# Refining a minibinder against a MerR family regulator

The target is a MerR family transcriptional regulator, possibly just one domain of the full protein. Its binding site includes a patch of aromatic, polar and positively charged side chains, and a helix with a largely nonpolar face.

Target sequence: MSKTLYIGTLAAEIGRSVHTIRWYEAQGLVPGVMRDGGGRRLYTEQHVGWLRLMDRLRRTGMPIREMRRYTALVQQGRSTLDERRALLCAHRERVQQTLAEWSAALGLLDAKIDFYERWLDSGKRPPLDPMRLPASPPPSRRTTR

Starting binder, 63 residues: MPEISEEEFREGVRRIFEEAIEENKEDLEALETAPGEAFEFFRRAFFIVTIGPKLLIFILLYF

Structure prediction before any mutation:
């Protein structure tokens, strides 16, 4: 069995359209694409794994420019290992910030649900929406001052 | 019932989008050439990560 794939099989493996894979290549997100004697693109199982990684990085919000830089660093070989690590560390910090923002939003959503549950239970609007702070919007709730 | 005024809501929403568009301008330009599947995938990730939590907070404060 050959370890090479044409684009149709690659598309099926990663659950994307052929047009999407070509667009990924145009964006600089697909390293080391070879061609056969007829000029058709050839891929390997390593490309399958790579494109799945690109999808995962994008789902966590990695900018396309950083995905390009990561791809370029990988193409340069082992000399860039520390730069790859640093880029992924910076992305991890952004993901942690996003999780914190979603956690804050979830806290407000839970409070709003509780507000409506109290309204339904009593039959009248509760006197104060628990999502609203009396103080100005700049300070965080869990820190004073 | 709004926890913030309509004016505060519209200004906050505008600011969230303007800042996100500016910070992600290169991504948005690349997406202009994306086929529909890629456009929706990248756009959904952009909204979830960049805009989603902030917008949800404003919606909950207004409604």
């Amino acid at each position: 069995m050959s370890k090479t794939l044409y684009i149709g099989t690659l598309a099926a493996e990663i659950g994307r359209s052929v047009h999407t894979i070509r667009w990924y290549e145009a964006q600089g997100l697909v390293p080391g694409v070879m061609r056969d004697g007829g000029g058709r693109r050839l891929y390997t199982e390593q490309h399958v794994g790579w494109l799945r990684l690109m999808d995962r990085l994008r789902r966590t919000g990695m900018p396309i420019r950083e995905m390009r830089r990561y791809t370029a660093l990988v193409q340069q070989g082992r000399s860039t290992l520390d730069e790859r690590r640093a880029l992924l560390c910076a992305h991890r910090e952004r993901v942690q910030q996003t999780l914190a923002e979603w956690s804050a939003a979830l806290g407000l959503l839970d409070a709003k649900i509780d507000f409506y549950e109290r309204w339904l239970d009593s039959g009248k609007r509760p006197p104060l929406d628990p999502m609203r702070l009396p103080a100005s919007p700049p300070p965080s709730r869990r820190t004073t001052r | 019932m709004p926890e913030i005024s309509e004016e505060e809501f519209r200004e906050g929403v505008r600011r969230i989008f303007e800042e996100a568009i500016e910070e992600n301008k290169e991504d948005l330009e690349a997406l202009e050439t994306a086929p529909g599947e890629a456009f929706e995938f990248f756009r959904r990730a952009f909204f979830i990560v960049t805009i989603g939590p902030k917008l949800l907070i404003f919606i909950l404060l207004y409604f």

The binder meets the target mainly through two helices joined by a loop around positions 34 and 35. All structures and binding effects here are predicted by computation, not measured in a laboratory. Every replacement is in the binder, and each variant is built on and compared with the current lead, initially the starting binder.

## Alanine 38 to valine, phenylalanine 41 to glutamate, alanine 45 to serine

In the second helix, Ala38 touches target Trp23, Phe41 lies against target Arg16, Asp55, Arg58 and Arg59, and Ala45 meets target Arg58. Does this variant lose affinity?

Result: No, predicted affinity is preserved, and the lead stays. Glu41 forms salt bridges with target Arg16 and Arg59 but sits near the like-charged Asp55. Val38 adds target Thr20, while binder Phe42 loses aromatic contacts, so gains and losses may cancel.

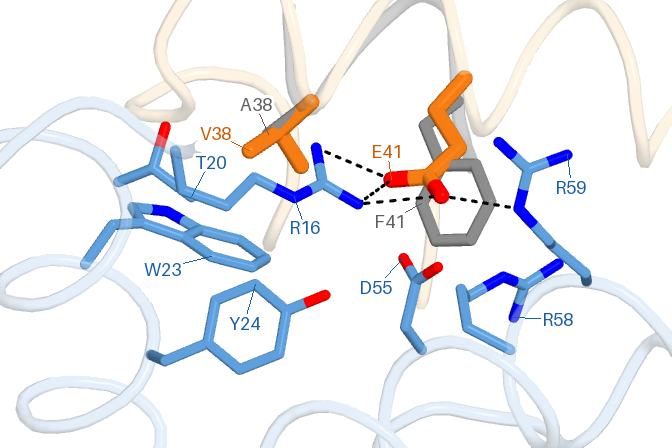
Phenylalanine 41 to glutamate and alanine 38 to valine near target Arg16, Trp23 and Arg59, with old side chains gray, new ones orange and target residues blue. The close-ups each come from a single predicted structure, whose polar contacts are dashed; a bond that most other predictions lack is treated as absent in the text.

## Alanine 30 to isoleucine, phenylalanine 41 to glutamate, isoleucine 48 to arginine

Ala30, in the first helix, only grazes the target. Phe41 lies among target arginines, and Ile48 rests on target Trp102. Would these replacements be a step backward?

Result: No, a predicted step forward, and this becomes the current lead. Ile30 packs against target Trp23, Ile64 and Arg68, Glu41 pairs with target Arg16, and Arg48 hydrogen-bonds to the target's Arg59 backbone. Fuller nonpolar packing plausibly helps, though no replacement is isolated.

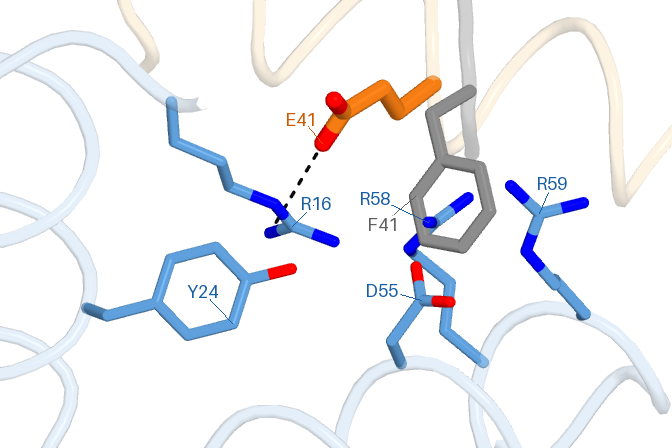
Phenylalanine 41 to glutamate beside target Arg16, Arg58 and Arg59.

## Proline 53 to leucine, leucine 56 to histidine, leucine 61 to arginine

Along the second helix, Pro53 touches target Glu101 and Trp102, Leu56 touches target Ala105, and Leu61 has no steady partner. Is this variant better, worse or the same?

Result: Much worse, by prediction. His56 shifts to target Trp102, and binder Lys54 loses its salt bridge to target Glu101. Polar side chains may suit this face poorly, and removing proline may reshape the helix.

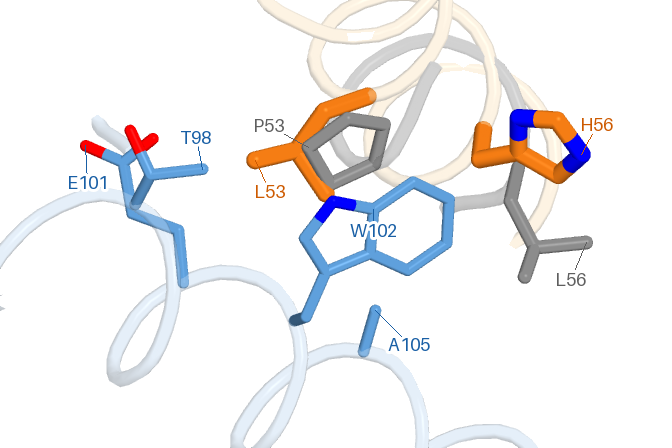
Proline 53 to leucine and leucine 56 to histidine near target Glu101, Trp102 and Ala105.

## Threonine 33 to glutamine, glutamate 37 to glutamine, glutamate 41 to aspartate

Thr33 hydrogen-bonds to target Trp23 and Glu37 to target Ser17 and Thr20, while Glu41 pairs with target Arg16. What would you expect from these replacements?

Result: Expect roughly unchanged binding. Gln33 loses its hydrogen bonds, but Gln37 keeps those at its position and Asp41 keeps the salt bridge. Position 37 apparently can do without a charge.

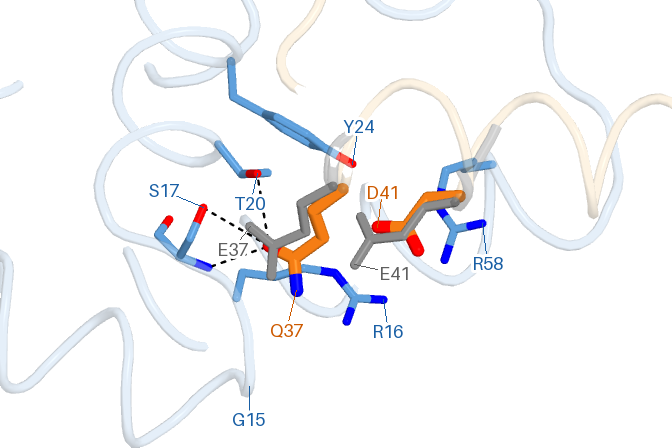
Glutamate 37 to glutamine and glutamate 41 to aspartate near target Arg16, Ser17 and Thr20.

## Glutamate 19 to tyrosine, glutamate 22 to tryptophan, leucine 31 to tyrosine

Of these first-helix residues, only Leu31 steadily touches the target, at Trp23 and Ile64. Could aromatic replacements give a tighter hold?

Result: No, the modelled hold stays similar. Tyr31 adds target Arg58, but neighboring contacts drop away, and the other rings find no partner.

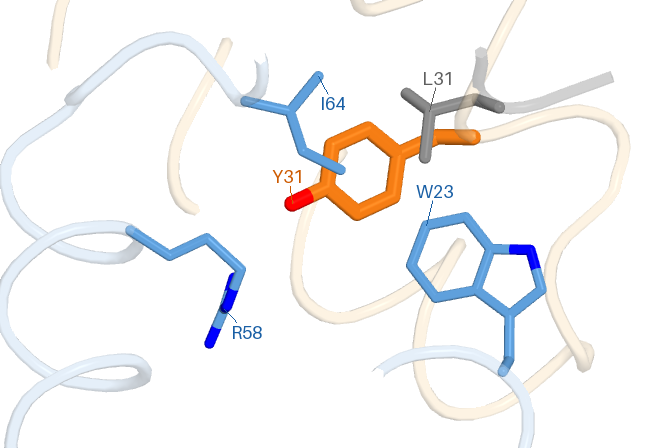
Leucine 31 to tyrosine among target Trp23, Arg58 and Ile64.

## Aspartate 27 to isoleucine, isoleucine 30 to arginine, isoleucine 57 to phenylalanine

Asp27 hydrogen-bonds to the target's Ile64 backbone, Ile30 packs against target Trp23, Ile64 and Arg68, and Ile57 meets target Ala105 and Leu108. Does this variant lose affinity?

Result: Yes, the predicted loss is large, and no reliable binding arrangement emerges. Isoleucine cannot supply the side-chain hydrogen bond, and Arg30 would bring positive charge toward target Arg68, but these explanations are tentative.

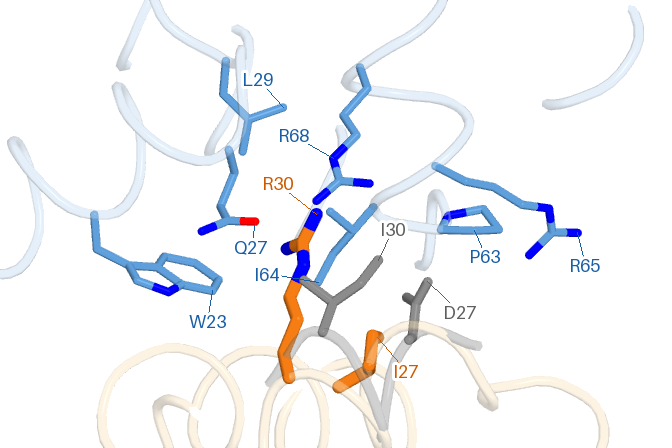
Isoleucine 30 to arginine and aspartate 27 to isoleucine, overlaid on the lead's pose near target Trp23, Ile64 and Arg68.

## Alanine 38 to valine, alanine 45 to serine

Ala38 touches target Trp23, while Ala45 brushes target Arg58 and Arg59. Would this pair be a step backward?

Result: No, in the prediction it is more like standing still. Val38 reaches target Thr20 and Ser45 meets target Arg59, but binder Phe42 loses target Trp23. Valine may simply compete with its neighbor for room.

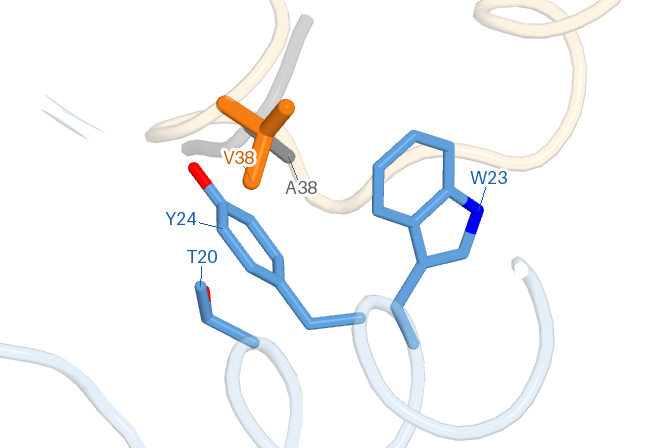
Alanine 38 to valine beside target Thr20, Trp23 and Tyr24.

## Alanine 34 to serine, glutamate 37 to alanine, leucine 56 to phenylalanine

Loop residue Ala34 rests on target Trp23, Glu37 bonds to target Ser17 and Thr20, and Leu56 touches target Ala105. Does this variant bind better, worse or the same?

Result: Far worse, as modelled. Ser34 keeps its contact and Phe56 gains target Trp102 and Leu109, but Ala37 cannot make the hydrogen bonds. Their loss is a likely cause.

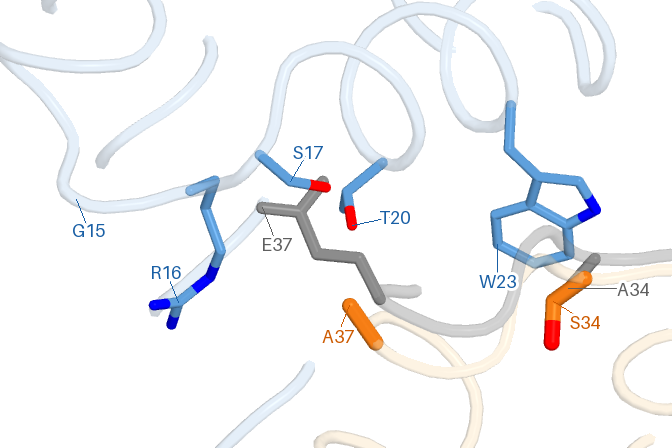
Glutamate 37 to alanine and alanine 34 to serine near target Ser17, Thr20 and Trp23.

## Proline 35 to valine, phenylalanine 42 to tyrosine, lysine 54 to tyrosine

Pro35 lies against target His19 and Trp23, Phe42 nestles among target Trp23, Tyr24, Arg58 and Ile64, and Lys54 pairs with target Glu101. What would you expect here?

Result: Expect much weaker binding, with no dependable modelled complex. A looser loop, a hydroxyl crowded into the pocket or the missing charge pair could each be responsible.

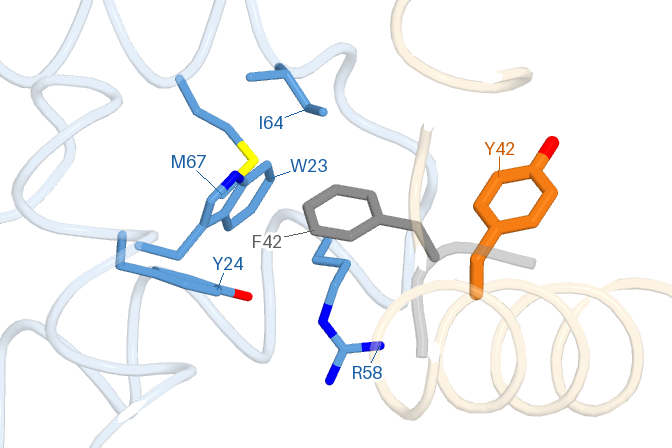
Phenylalanine 42 to tyrosine, overlaid on the lead's pose among target Trp23, Tyr24 and Ile64.

## Glycine 52 to alanine, phenylalanine 63 to arginine

Gly52, in the second helix, grazes target Trp102, and terminal Phe63 skims target Lys112 and Tyr116. Could these replacements tighten the hold?

Result: Yes, a tighter hold is predicted, making this the current lead. Ala52 packs against target Trp102, while Arg63 makes little contact. The added methyl may fill a gap and steady the helix, though the two effects are not separated.

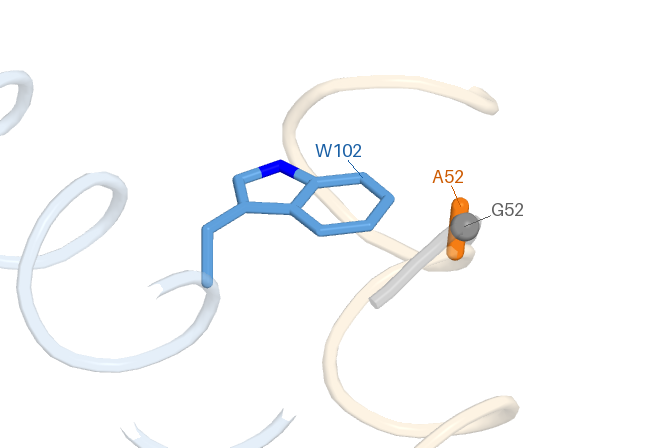
Glycine 52 to alanine beside target Trp102.

## Methionine 1 to glycine, phenylalanine 39 to arginine, phenylalanine 46 to isoleucine

Met1 brushes target Leu128, and neither second-helix phenylalanine has a steady target partner. Does this variant lose affinity?

Result: No, it gains predicted affinity and becomes the current lead. The contacts do not explain why: none of the new residues steadily touches the target, and a few interactions elsewhere disappear.

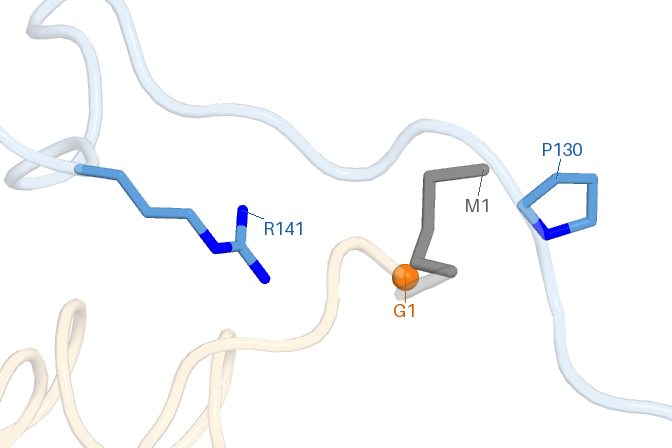
Methionine 1 to glycine, shown with target Pro130 and Arg141.

## Glutamate 32 to lysine, alanine 38 to valine, threonine 50 to histidine

Glu32 and Thr50 lack steady target contacts, and Ala38 touches target Trp23. Would these replacements set the binder back?

Result: No, modelled binding stands still. Val38 adds target Thr20 and Tyr24, while binder Phe42 loses target Trp23 and Tyr24, again suggesting a trade.

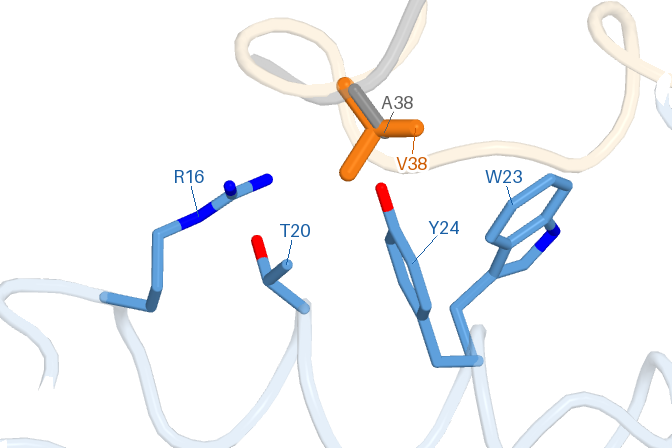
Alanine 38 to valine near target Thr20, Trp23 and Tyr24.

## Glutamate 23 to lysine, glutamate 32 to lysine, alanine 45 to serine

Neither first-helix glutamate steadily touches the target, and Ala45 rests on target Arg58. Is this variant better, worse or the same?

Result: About the same, by prediction. The lysines find no partners. Ser45 hydrogen-bonds to target Arg58, perhaps only replacing bonds to water.

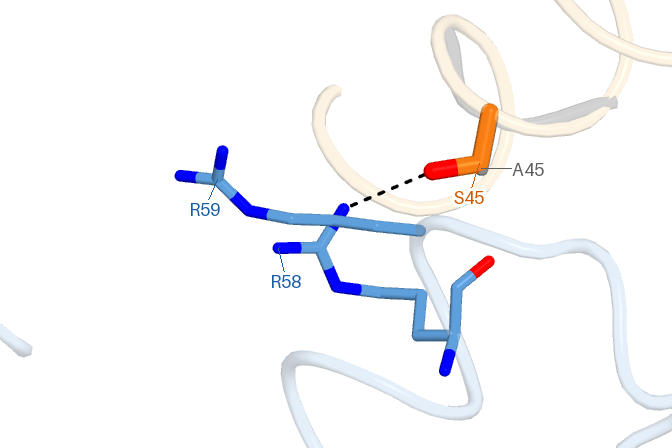
Alanine 45 to serine beside target Arg58 and Arg59.

## Threonine 33 to lysine, alanine 45 to serine, leucine 61 to isoleucine

Thr33 now only grazes target Trp23, Ala45 touches target Arg58, and Leu61 meets target Leu108. What would you expect from this combination?

Result: Expect little change in binding. Lys33 stays peripheral, Ser45 bonds to target Arg58, and Ile61 keeps target Leu108 while adding Leu133. The nonpolar packing at position 61 seems preserved.

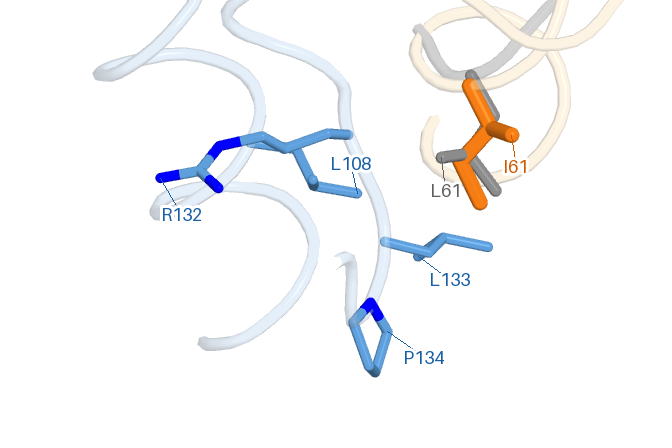
Leucine 61 to isoleucine near target Leu108 and Leu133.

## Proline 2 to tryptophan, aspartate 27 to asparagine, leucine 60 to aspartate

Pro2 has no steady partner, Asp27 bonds to the target's Ile64 backbone, and Leu60 packs against target Leu108, Leu109 and Lys112. Could this variant hold tighter?

Result: No, the predicted hold is far looser. Asn27 keeps the hydrogen bond and Trp2 gains target Leu128 and Leu133, but Asp60 barely reaches its neighbors. Putting a charge against target leucines is the likeliest problem.

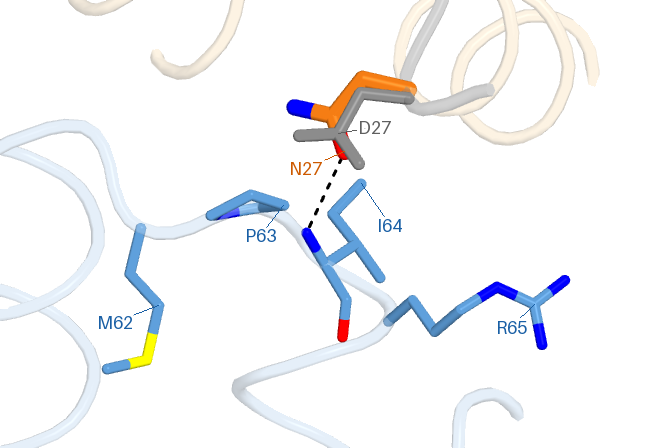
Aspartate 27 to asparagine beside target Pro63 and Ile64.

## Glutamate 37 to glutamine, glutamate 41 to lysine, phenylalanine 42 to isoleucine

Glu37 bonds to target Ser17 and Thr20, Glu41 pairs with target Arg16, and Phe42 fills the pocket by target Trp23 and Tyr24. Does this variant lose affinity?

Result: Yes, predicted affinity falls sharply. Lys41 faces the like-charged target Arg16, and Ile42 loses target Tyr24, Ile64 and Met67. Gln37 also loses its bonds, but it was tolerated earlier, so repulsion and an underfilled pocket seem likelier causes.

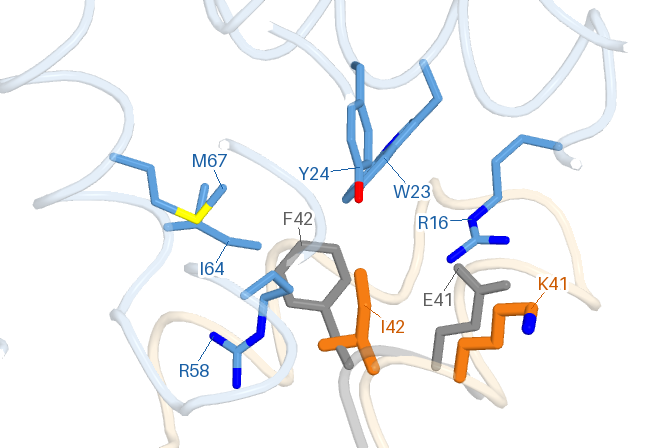
Phenylalanine 42 to isoleucine and glutamate 41 to lysine near target Arg16, Trp23 and Tyr24.

## Aspartate 27 to serine, proline 35 to alanine, glutamate 37 to serine

Asp27 touches target Pro63 and Ile64, Pro35 touches target His19 and Trp23, and Glu37 bonds to target Ser17 and Thr20. Would smaller residues be a step backward?

Result: Yes, modelled binding worsens greatly. Ser27 keeps the hydrogen bond but loses the packing, while Ala35 and Ser37 hardly touch the target. They are probably too short.

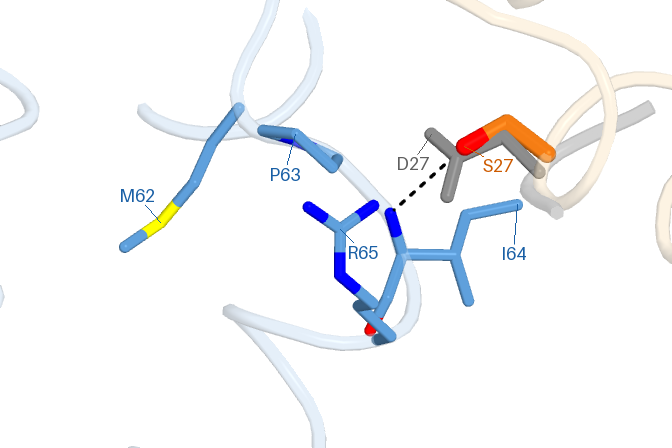
Aspartate 27 to serine beside target Pro63 and Ile64.

## Alanine 45 to serine, leucine 61 to isoleucine

Ala45 rests on target Arg58, and Leu61 on target Leu108. Is this pair better, worse or the same for binding?

Result: Much the same, as computed. Ser45 adds its hydrogen bond and Ile61 keeps the packing, so both positions appear to accept close substitutes.

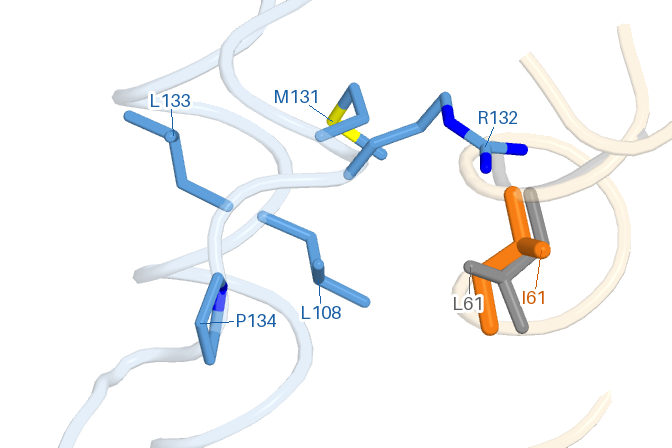
Leucine 61 to isoleucine near target Leu108 and Met131.

## Isoleucine 30 to alanine, alanine 52 to glycine, leucine 61 to glycine

Ile30 packs against target Trp23 and Ile64, Ala52 against target Trp102, and Leu61 against target Leu108. What would you expect from trimming all three?

Result: Expect far weaker binding. All three contacts fade and the binder shifts position. This supports the value of their combined packing without singling one out.

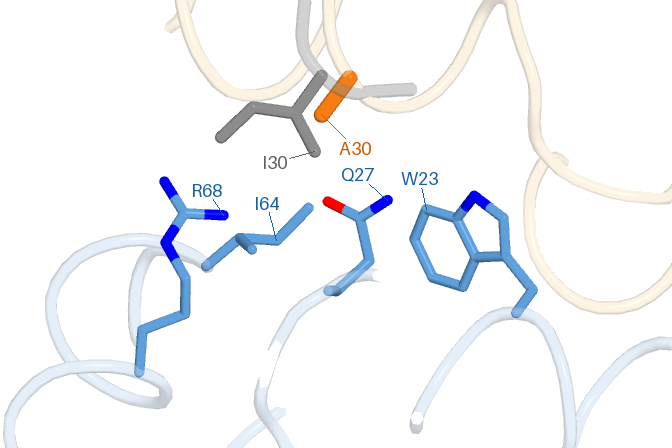
Isoleucine 30 to alanine near target Trp23 and Ile64.

## What this target wants from a binder

The best design, predicted to bind far better than the start and with a confidently modelled interface, carries Gly1, Ile30, Arg39, Glu41, Ile46, Arg48, Ala52 and Arg63.

Final sequence: GPEISEEEFREGVRRIFEEAIEENKEDLEILETAPGEAREEFRRAIFRVTIAPKLLIFILLYR

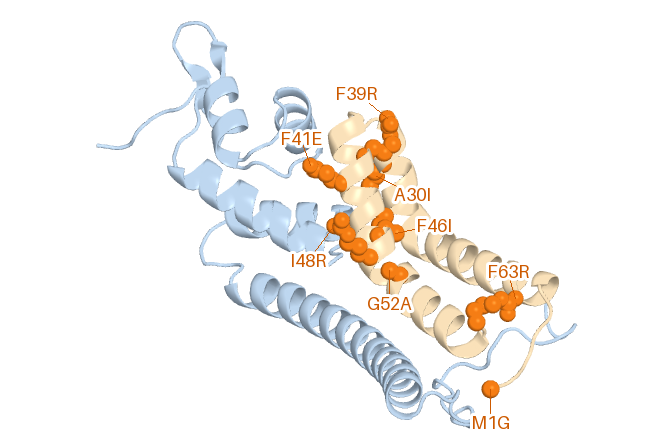
The final complex, with the target pale blue, the binder pale orange and side chains that differ from the start as orange spheres.

The predictions favor nonpolar packing around target Trp23 and Ile64, supplied by binder Ile30, Leu31, Pro35 and Phe42. Beside this patch, they favor an acid at binder position 41 facing target Arg16, a long hydrogen-bonding side chain at 37 for target Ser17 and Thr20, and Asp27 at the target's Ile64 backbone.

Along the target helix from Glu101 to Lys112, they favor binder Ala52 and Pro53 against Trp102, binder Lys54 opposite Glu101, and aliphatic side chains at binder positions 56, 57, 60 and 61. Valine at 38 and serine at 45 are tolerated without evident gain.

The predictions disfavor variants that put positive charge at binder position 30 or 41, add charge at 60 or 61, replace Phe42 or either interface proline, or shorten the side chains that reach the target. Because these replacements come in groups, each individual preference remains an inference.